Interviewer: The target is a bacterial Imm51 family immunity protein, possibly one domain of it: CIWGVMKIETYKPFFVNYDDGDEGTLNLYDWDMESRVSVFESLGREGSGYDWDAIARLLASKMGSEKSRSLHFNSEAGMLSVYGPPEILLVLAEKLHNVFCDEQEIASCVSAMGAA

The starting design is a 77-residue minibinder: MSADEAALELLRRILNYIADRLSPDEILSFASADEFADRYLDEIQRVFGPENVSRRDVIMAYYLLRQKYQREAWKAQ

Backbone model:
């Protein structure tokens, strides 16, 4: 089986999948974005995968340039998608989870994106 | 086995089911995850139980396979 060794770890609603010794993928899907759309709309944003991509890029930038450059962003309106080393993706997923779970953190990230 | 572990194992079984039936080229040929789900949801639900597999599970499985095959295509350059 192609997928017999794939690992999946979650920081709800984000998940990271990877094979040993290979790059992984961090995802957030549009059905899990819905609960936060009103928060983003109150801040003048759509709350789509592009907004979560921007937040992910902001959080990654705080991890240092070498780690940030190891990440590849391939998001769509309906899906946040980031490729990279699993160890780095897991750290990013935990940070994203903390932002997702706290509307004030979402607002803080959106504010920082506008100031940058 | 915990409920979370059972859900992940089911997702792996769905992934392997799809991978055994469709080639990478066929997976990459779909225009969208919705197109894939429209085609295969009923079949996958019959195999694994409609109470066990949602449309979202099928879409997730499709995206995971597509992303894996896209990465593999890049590495083959």
């Amino acid at each position: 089986c192609i997928w017999g060794v794939m690992k999946i770890e979650t920081y709800k609603p984000f998940f990271v999948n990877y094979d040993d010794g290979d790059e992984g993928t961090l995802n957030l899907y549009d059905w899990d974005m819905e609960s936060r759309v009103s928060v983003f709309e109150s801040l003048g944003r759509e709350g789509s995968g592009y907004d979560w991509d921007a937040i992910a890029r902001l959080l990654a930038s705080k991890m240092g340039s070498e780690k940030s450059r190891s990440l590849h962003f391939n998001s769509e309106a309906g899906m946040l998608s980031v490729y990279g080393p699993p160890e780095i993706l897991l750290v990013l997923a935990e940070k994203l989870h903390n932002v997702f779970c706290d509307e004030q953190e979402i607002a803080s990230c959106v504010s920082a994106m506008g100031a940058a | 086995m915990s409920a979370d572990e059972a859900a992940l194992e089911l997702l792996r079984r769905i992934l392997n089911y799809i991978a055994d039936r469709l080639s990478p080229d066929e997976i990459l040929s779909f225009a969208s995850a919705d197109e894939f789900a429209d085609r295969y949801l009923d079949e996958i639900q019959r195999v694994f139980g409609p109470e066990n597999v949602s449309r979202r599970d099928v879409i997730m499985a499709y995206y995971l396979l597509r992303q894996k095959y896209q990465r593999e295509a890049w590495k083959a350059q």

Where do they meet?

Designer: Binder helix 1 lies against target Cys1, Trp3, Met6 and Ile8. Helix 4 runs from target Trp31 across strands bearing Phe15, Tyr29, Met79 and Tyr83, and pairs its lysines with target Asp19 and Asp22. All structures and binding effects here are a prediction model's presumably sensible guesses, not measurements.

Interviewer: What does L8H do? Binder Leu8 rests against target Ile8.

Designer: Predicted affinity is much higher, and this design becomes the parent, the one we build on. Histidine keeps that contact, while binder Leu11 gains target Phe15 and binder Gln67 leaves target Tyr83. Helix 1 may be settling into a better position.

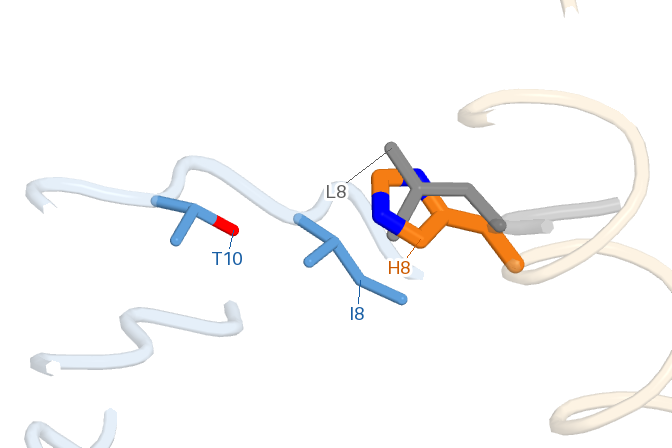
L8H beside target Ile8 and Thr10, with the old side chain gray, the new one orange and target residues blue. Dashes in these pictures mark polar contacts in a single prediction; the description keeps to bonds found in a majority of the models.

Interviewer: How about R56V/M60L? Both old residues touch target Trp31, and the methionine also reaches target Phe15 and Tyr29.

Designer: The pair is expected to hurt a lot. Both replacements still meet Trp31, and leucine keeps Tyr29 but misses Phe15. Binder Leu11 and Leu15 also lose target Phe15 and Met6, respectively, so the disturbance may spread to helix 1.

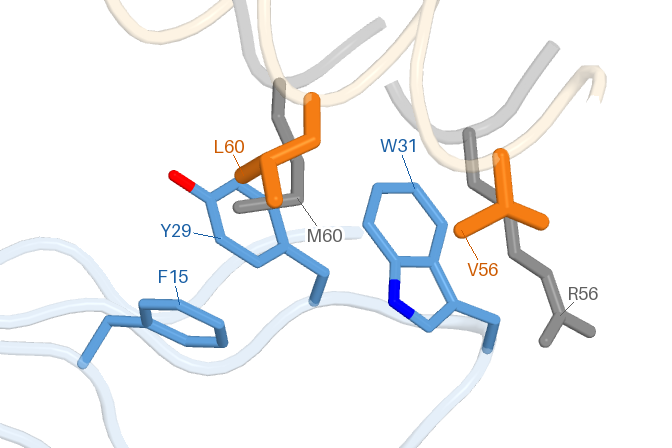
R56V/M60L with target Phe15, Tyr29 and Trp31.

Interviewer: I59T/Y63D changes the isoleucine on target Trp31 and the tyrosine on target Tyr29 and Met79. What happens?

Designer: This design is predicted to bind far more weakly. Its placement is too uncertain to describe new contacts. Smaller polar side chains, one of them charged, probably cover this hydrophobic patch poorly.

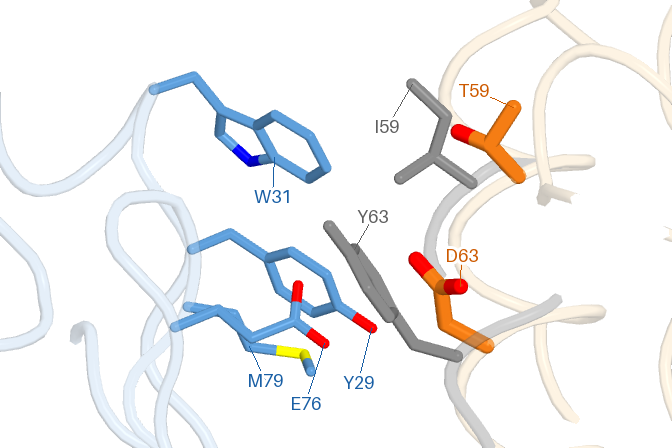
I59T/Y63D with target Tyr29, Trp31, Glu76 and Met79.

Interviewer: And R12E/R56I/L64I?

Designer: Binder Arg12 lies against target Trp3 and Met6 and hydrogen-bonds to the Met6 backbone; binder Arg56 and Leu64 touch target Trp31 and Phe15, respectively. Predicted affinity is lower. The isoleucines keep those partners, but glutamate only grazes the target, and binder Asn16 loses its bonds to the backbone of target Ile2 and Trp3. Glutamate cannot replace arginine as a hydrogen-bond donor, which may loosen that loop.

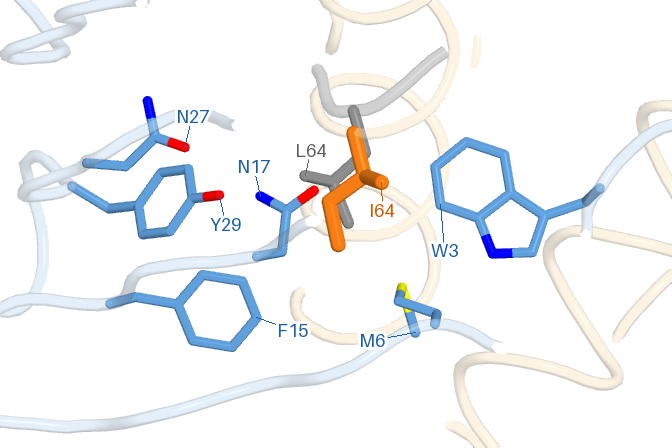
L64I among target Trp3, Met6, Phe15, Asn17, Asn27 and Tyr29.

Interviewer: What about H8Y/A19Y/R66Y?

Designer: The histidine sits on target Ile8, the alanine brushes target Ile2 and Trp3, and the arginine forms a salt bridge with target Glu76. Together the mutations are expected to hurt badly. Binder Tyr8 adds target Thr10 and binder Tyr19 settles against Ile2 and Trp3, but the salt bridge goes, as does binder Leu11's contact with target Phe15. The added bulk may displace helix 1.

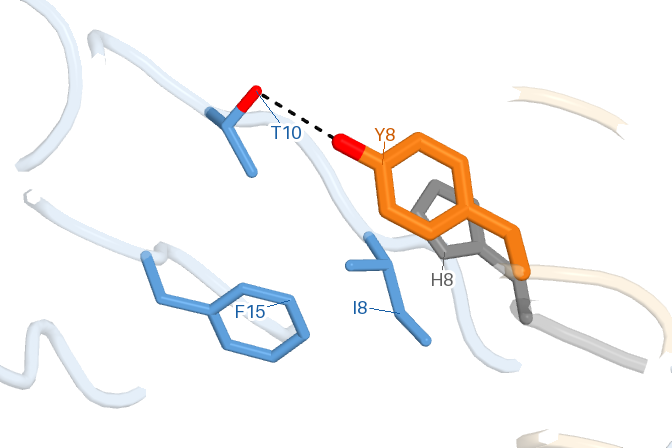
H8Y near target Ile8, Thr10 and Phe15.

Interviewer: Take R56K/M60Q/Q70E. The arginine touches target Trp31, the methionine meets target Phe15, Tyr29 and Trp31, and the glutamine hydrogen-bonds to target Asn74.

Designer: The design is predicted to bind more tightly and becomes the parent. Binder Lys56 keeps Trp31, Gln60 keeps Tyr29 and Trp31, and Glu70 hydrogen-bonds to target Tyr83. A carboxylate is a good partner for a tyrosine hydroxyl, which may contribute, but this design cannot separate the three mutations.

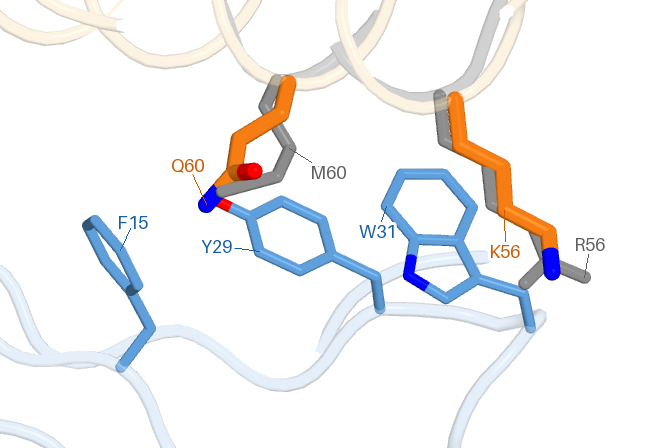
R56K/M60Q with target Phe15, Tyr29 and Trp31.

Interviewer: What comes of D4E/L65V? In this parent, binder Asp4 forms a salt bridge with target Lys12, and binder Leu65 has no consistent partner.

Designer: Predicted affinity is higher, so both carry forward. The glutamate gives up the bridge and only skims target Thr10, while valine rests on target Trp3. Binder Leu64 gains target Met6, and binder Glu70 leans against target Tyr83. The shorter valine may let its neighbors fit more closely.

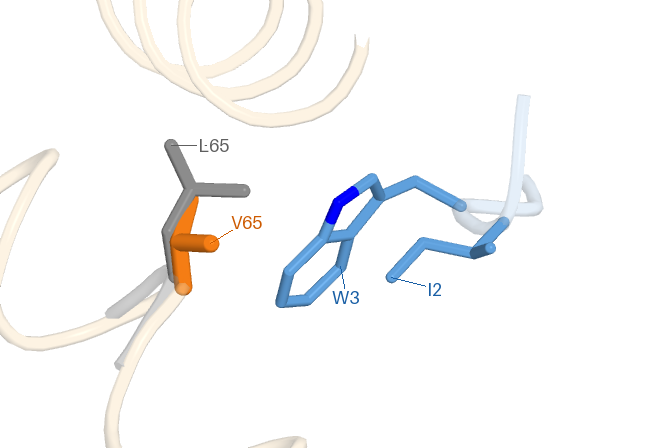
L65V beside target Ile2 and Trp3.

Interviewer: How does L11Y/R12L/K68M fare?

Designer: The leucine touches target Phe15, the arginine bonds to target Met6's backbone, and the lysine lies on target Trp3 while pairing with target Asp19. The design is predicted to bind much more weakly. Binder Tyr11 meets target Ile8 instead, Leu12 touches Met6 without the hydrogen bond, and Met68 hardly reaches Trp3. Losing two polar anchors and the Phe15 contact plausibly outweighs the gains elsewhere.

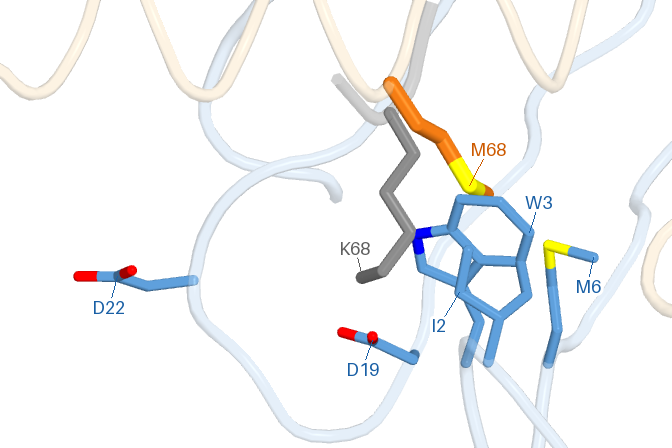
K68M with target Ile2, Trp3, Met6, Asp19 and Asp22.

Interviewer: And H8Q/L64S/R71H?

Designer: The histidine touches target Ile8, the leucine covers target Met6 and Phe15, and the arginine meets target Gly24 and Tyr83 and bonds to target Thr25. Predicted affinity is far lower. Binder Gln8 keeps Ile8 and His71 bonds to target His72, but Ser64 makes only glancing contact, and several helix 1 contacts disappear. Serine may leave a hole in the middle of the interface.

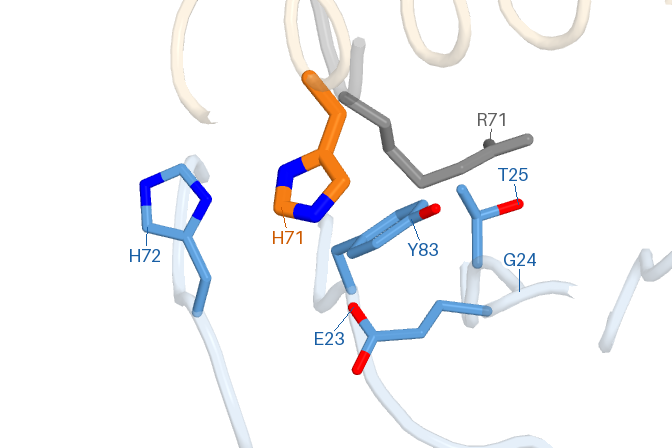
R71H with target Glu23, Gly24, Thr25, His72 and Tyr83.

Interviewer: Q60M restores the starting residue where glutamine now touches target Tyr29 and Trp31. What does that do alone?

Designer: It is expected to hurt greatly, although methionine keeps both partners and adds target Phe15. The contacts don't explain this. Perhaps a polar amide suits a partly exposed spot beside these rings. The comparison does show that Gln60 matters in this parent.

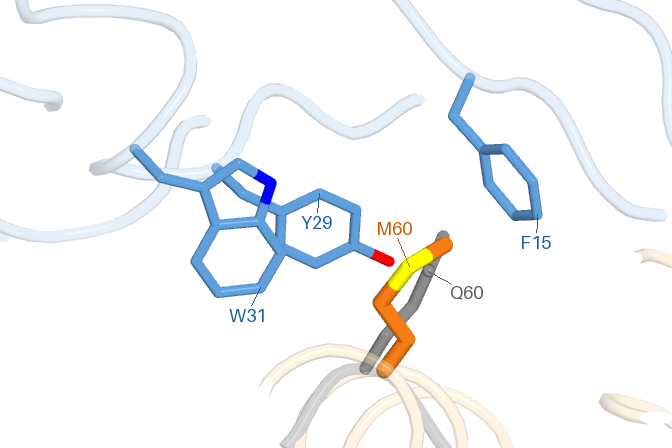
Q60M with target Phe15, Tyr29 and Trp31.

Interviewer: What about H8F/Q60M, changing that same glutamine along with the histidine on target Ile8?

Designer: Predicted affinity is again much lower than the parent's. Phenylalanine keeps Ile8 and methionine adds target Phe15, while binder Leu11 loses Phe15. Since Q60M is so costly alone, phenylalanine's share is unclear.

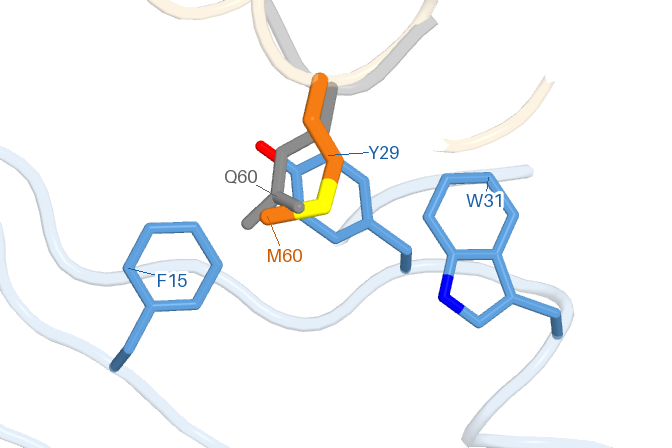
Q60M in the H8F/Q60M design, with target Phe15, Tyr29 and Trp31.

Interviewer: Where does Y63F/E70Q lead?

Designer: The tyrosine rests on target Tyr29 and Met79 and hydrogen-bonds to target Glu76; the glutamate bonds to target Asn74 and Tyr83. This design is predicted to bind more weakly. Phenylalanine preserves the ring contacts but has no hydroxyl for Glu76, and glutamine keeps only Asn74. The missing hydrogen bonds are a likely cause, even though binder Arg66 now pairs with Glu76.

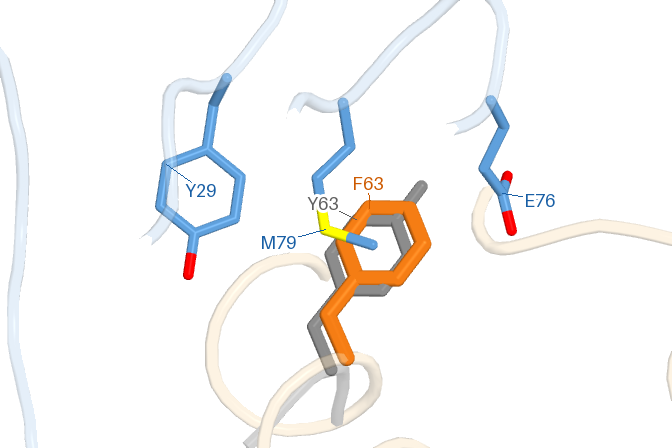
Y63F with target Tyr29, Glu76 and Met79.

Interviewer: P24A changes a proline in binder helix 2 that has no regular contact with the target. Does it matter?

Designer: Predicted affinity is about the same, and the parent stays. Alanine finds no partner either, probably because this position lies outside the interface.

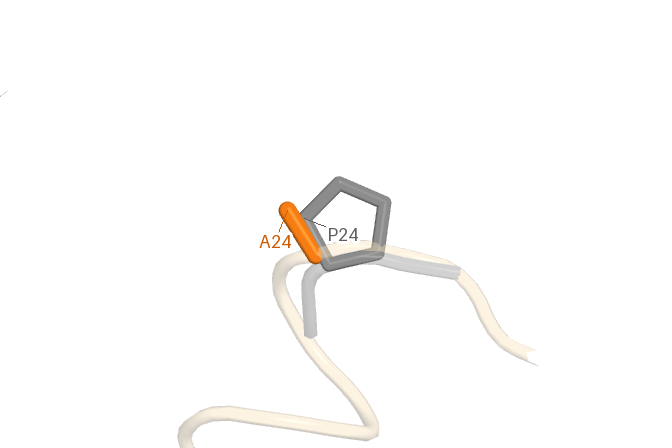
P24A, with no target residue close enough to draw.

Interviewer: And D20E? That aspartate is in helix 1, without a steady target partner.

Designer: It is expected to make little difference and is not kept. Glutamate retains the charge, and its extra length apparently brings nothing within reach.

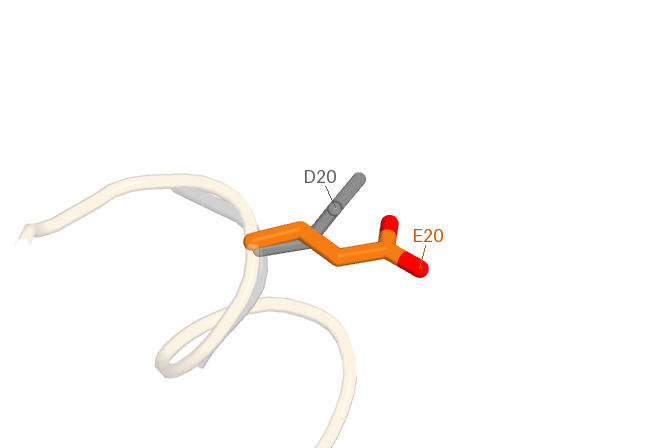
D20E, with no target residue near enough to show.

Interviewer: What of S29G, at a helix 2 serine that makes no lasting target contact?

Designer: The design is predicted to bind about as tightly as the parent, which stands. Glycine makes no contact either. It can destabilize a helix, but no such cost is apparent here.

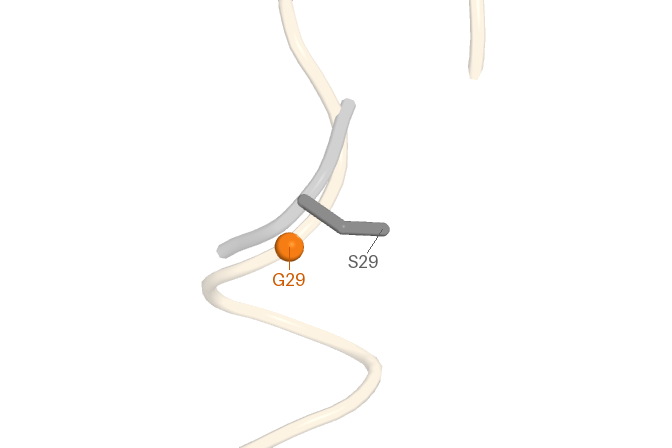
S29G, with no target residue in drawing range.

Interviewer: How about H8I, replacing only the histidine against target Ile8?

Designer: Predicted affinity is much lower. The new side chain still touches target Ile8, but binder Leu11 and Leu64 both lose target Phe15. The Leu11 contact is missing in the designs with leucine, tyrosine, glutamine, phenylalanine or isoleucine at position 8. That suggests histidine's small polar ring helps position helix 1.

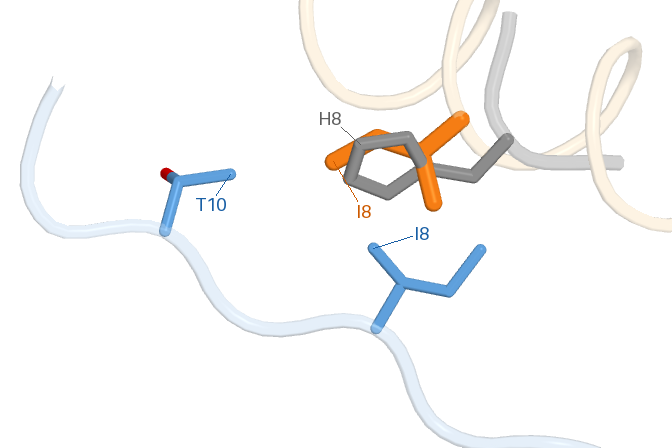
H8I beside target Ile8 and Thr10.

Interviewer: Consider Y63L/L64Q. The tyrosine engages target Tyr29, Met79 and Glu76, and the leucine covers target Met6 and Phe15.

Designer: These mutations are expected to hurt severely. Binder Leu63 keeps Tyr29 and Met79 but cannot bond to Glu76. Binder Gln64 trades its hydrophobic partners for hydrogen bonds to target Asn17, Asn27 and Tyr29. Those bonds may not repay the lost packing and the cost of taking an amide out of water.

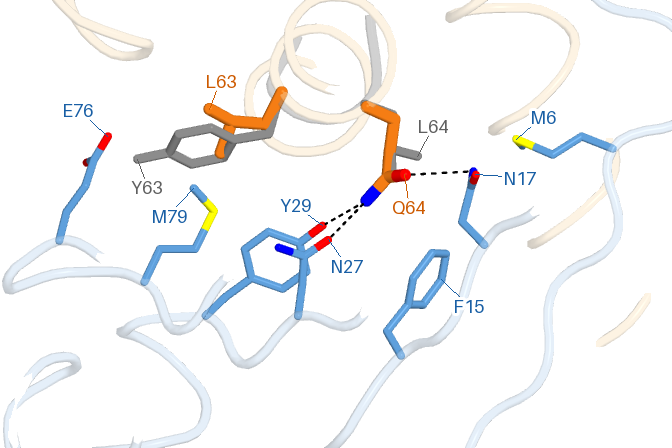
Y63L/L64Q with target Met6, Phe15, Asn17, Asn27, Tyr29, Glu76 and Met79.

Interviewer: V65L puts leucine back where valine touches target Trp3. What follows?

Designer: The design is predicted to bind more weakly. Leucine also reaches Trp3 here, but binder Leu64 loses target Met6, a contact that arrives with D4E/L65V. Valine's advantage may therefore lie in how it accommodates its neighbor.

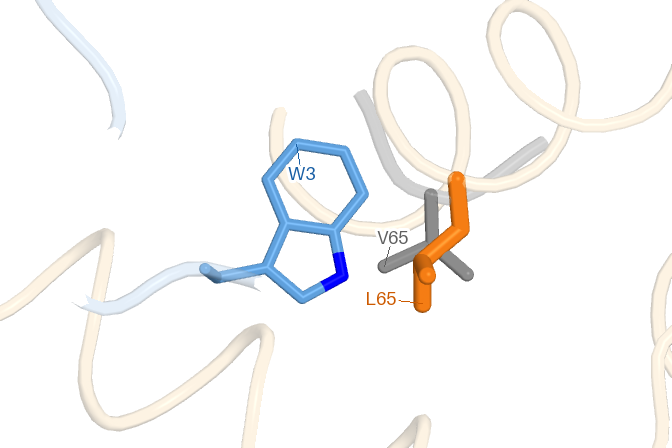
V65L beside target Trp3.

Interviewer: And L11F/Q60M/L64M? Both leucines touch target Phe15, binder Leu64 also meets target Met6, and the glutamine lies on target Tyr29 and Trp31.

Designer: Predicted affinity is far lower. Binder Phe11 moves to Met6, and Met64 meets target Trp3, Met6 and Asn17, so both leave Phe15 as Met60 reaches it. Binder His8, Arg12 and Ala19 also lose contacts. The new side chains may crowd helix 1, though Q60M alone could account for a large drop.

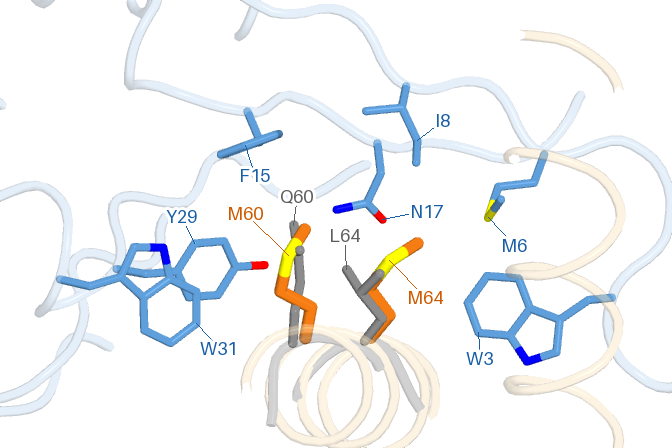
Q60M/L64M with target Trp3, Met6, Ile8, Phe15, Asn17, Tyr29 and Trp31.

Interviewer: Which design comes out best overall?

Designer: The one carrying D4E/L8H/R56K/M60Q/L65V/Q70E. Its interface is modelled with confidence, and it is predicted to bind much more tightly than the starting design: MSAEEAAHELLRRILNYIADRLSPDEILSFASADEFADRYLDEIQRVFGPENVSRKDVIQAYYLVRQKYEREAWKAQ

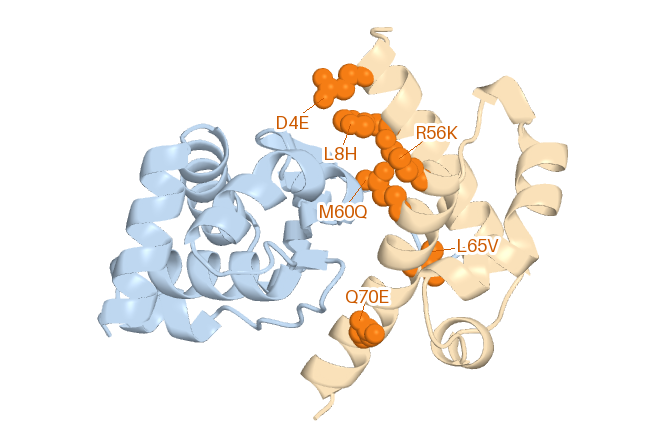
The final complex, with the target pale blue, the binder pale orange and side chains that differ from the start as orange spheres.

Interviewer: So what does this target want from a binder?

Designer: The predictions favor a closely fitted hydrophobic center bordered by polar side chains. On helix 1, that means His8 against target Ile8, Leu11 on target Phe15, Leu15 on target Trp3 and Met6, and Arg12 donating a hydrogen bond to the Met6 backbone.

On helix 4, they favor Lys56, Ile59 and Gln60 around target Trp31, Tyr63 with its ring on target Tyr29 and Met79 and its hydroxyl toward target Glu76, Leu64 across target Met6 and Phe15, and compact Val65 on target Trp3. Farther along, binder Lys68 and Lys75 pair with target Asp19 and Asp22, while binder Gln67, Glu70, Arg71 and Trp74 gather around target Tyr83, the first three supplying hydrogen bonds to it or nearby residues.

Single mutations give the clearest support for binder His8, Gln60 and Val65; the rest relies on contacts or combined mutations. The predictions disfavor leucine or isoleucine at position 8, methionine at 60 and leucine at 65, along with combinations that make position 64 polar, replace Tyr63 or strip the polar anchors. The mutations away from the interface change little, and an extra contact does not by itself mean higher predicted affinity.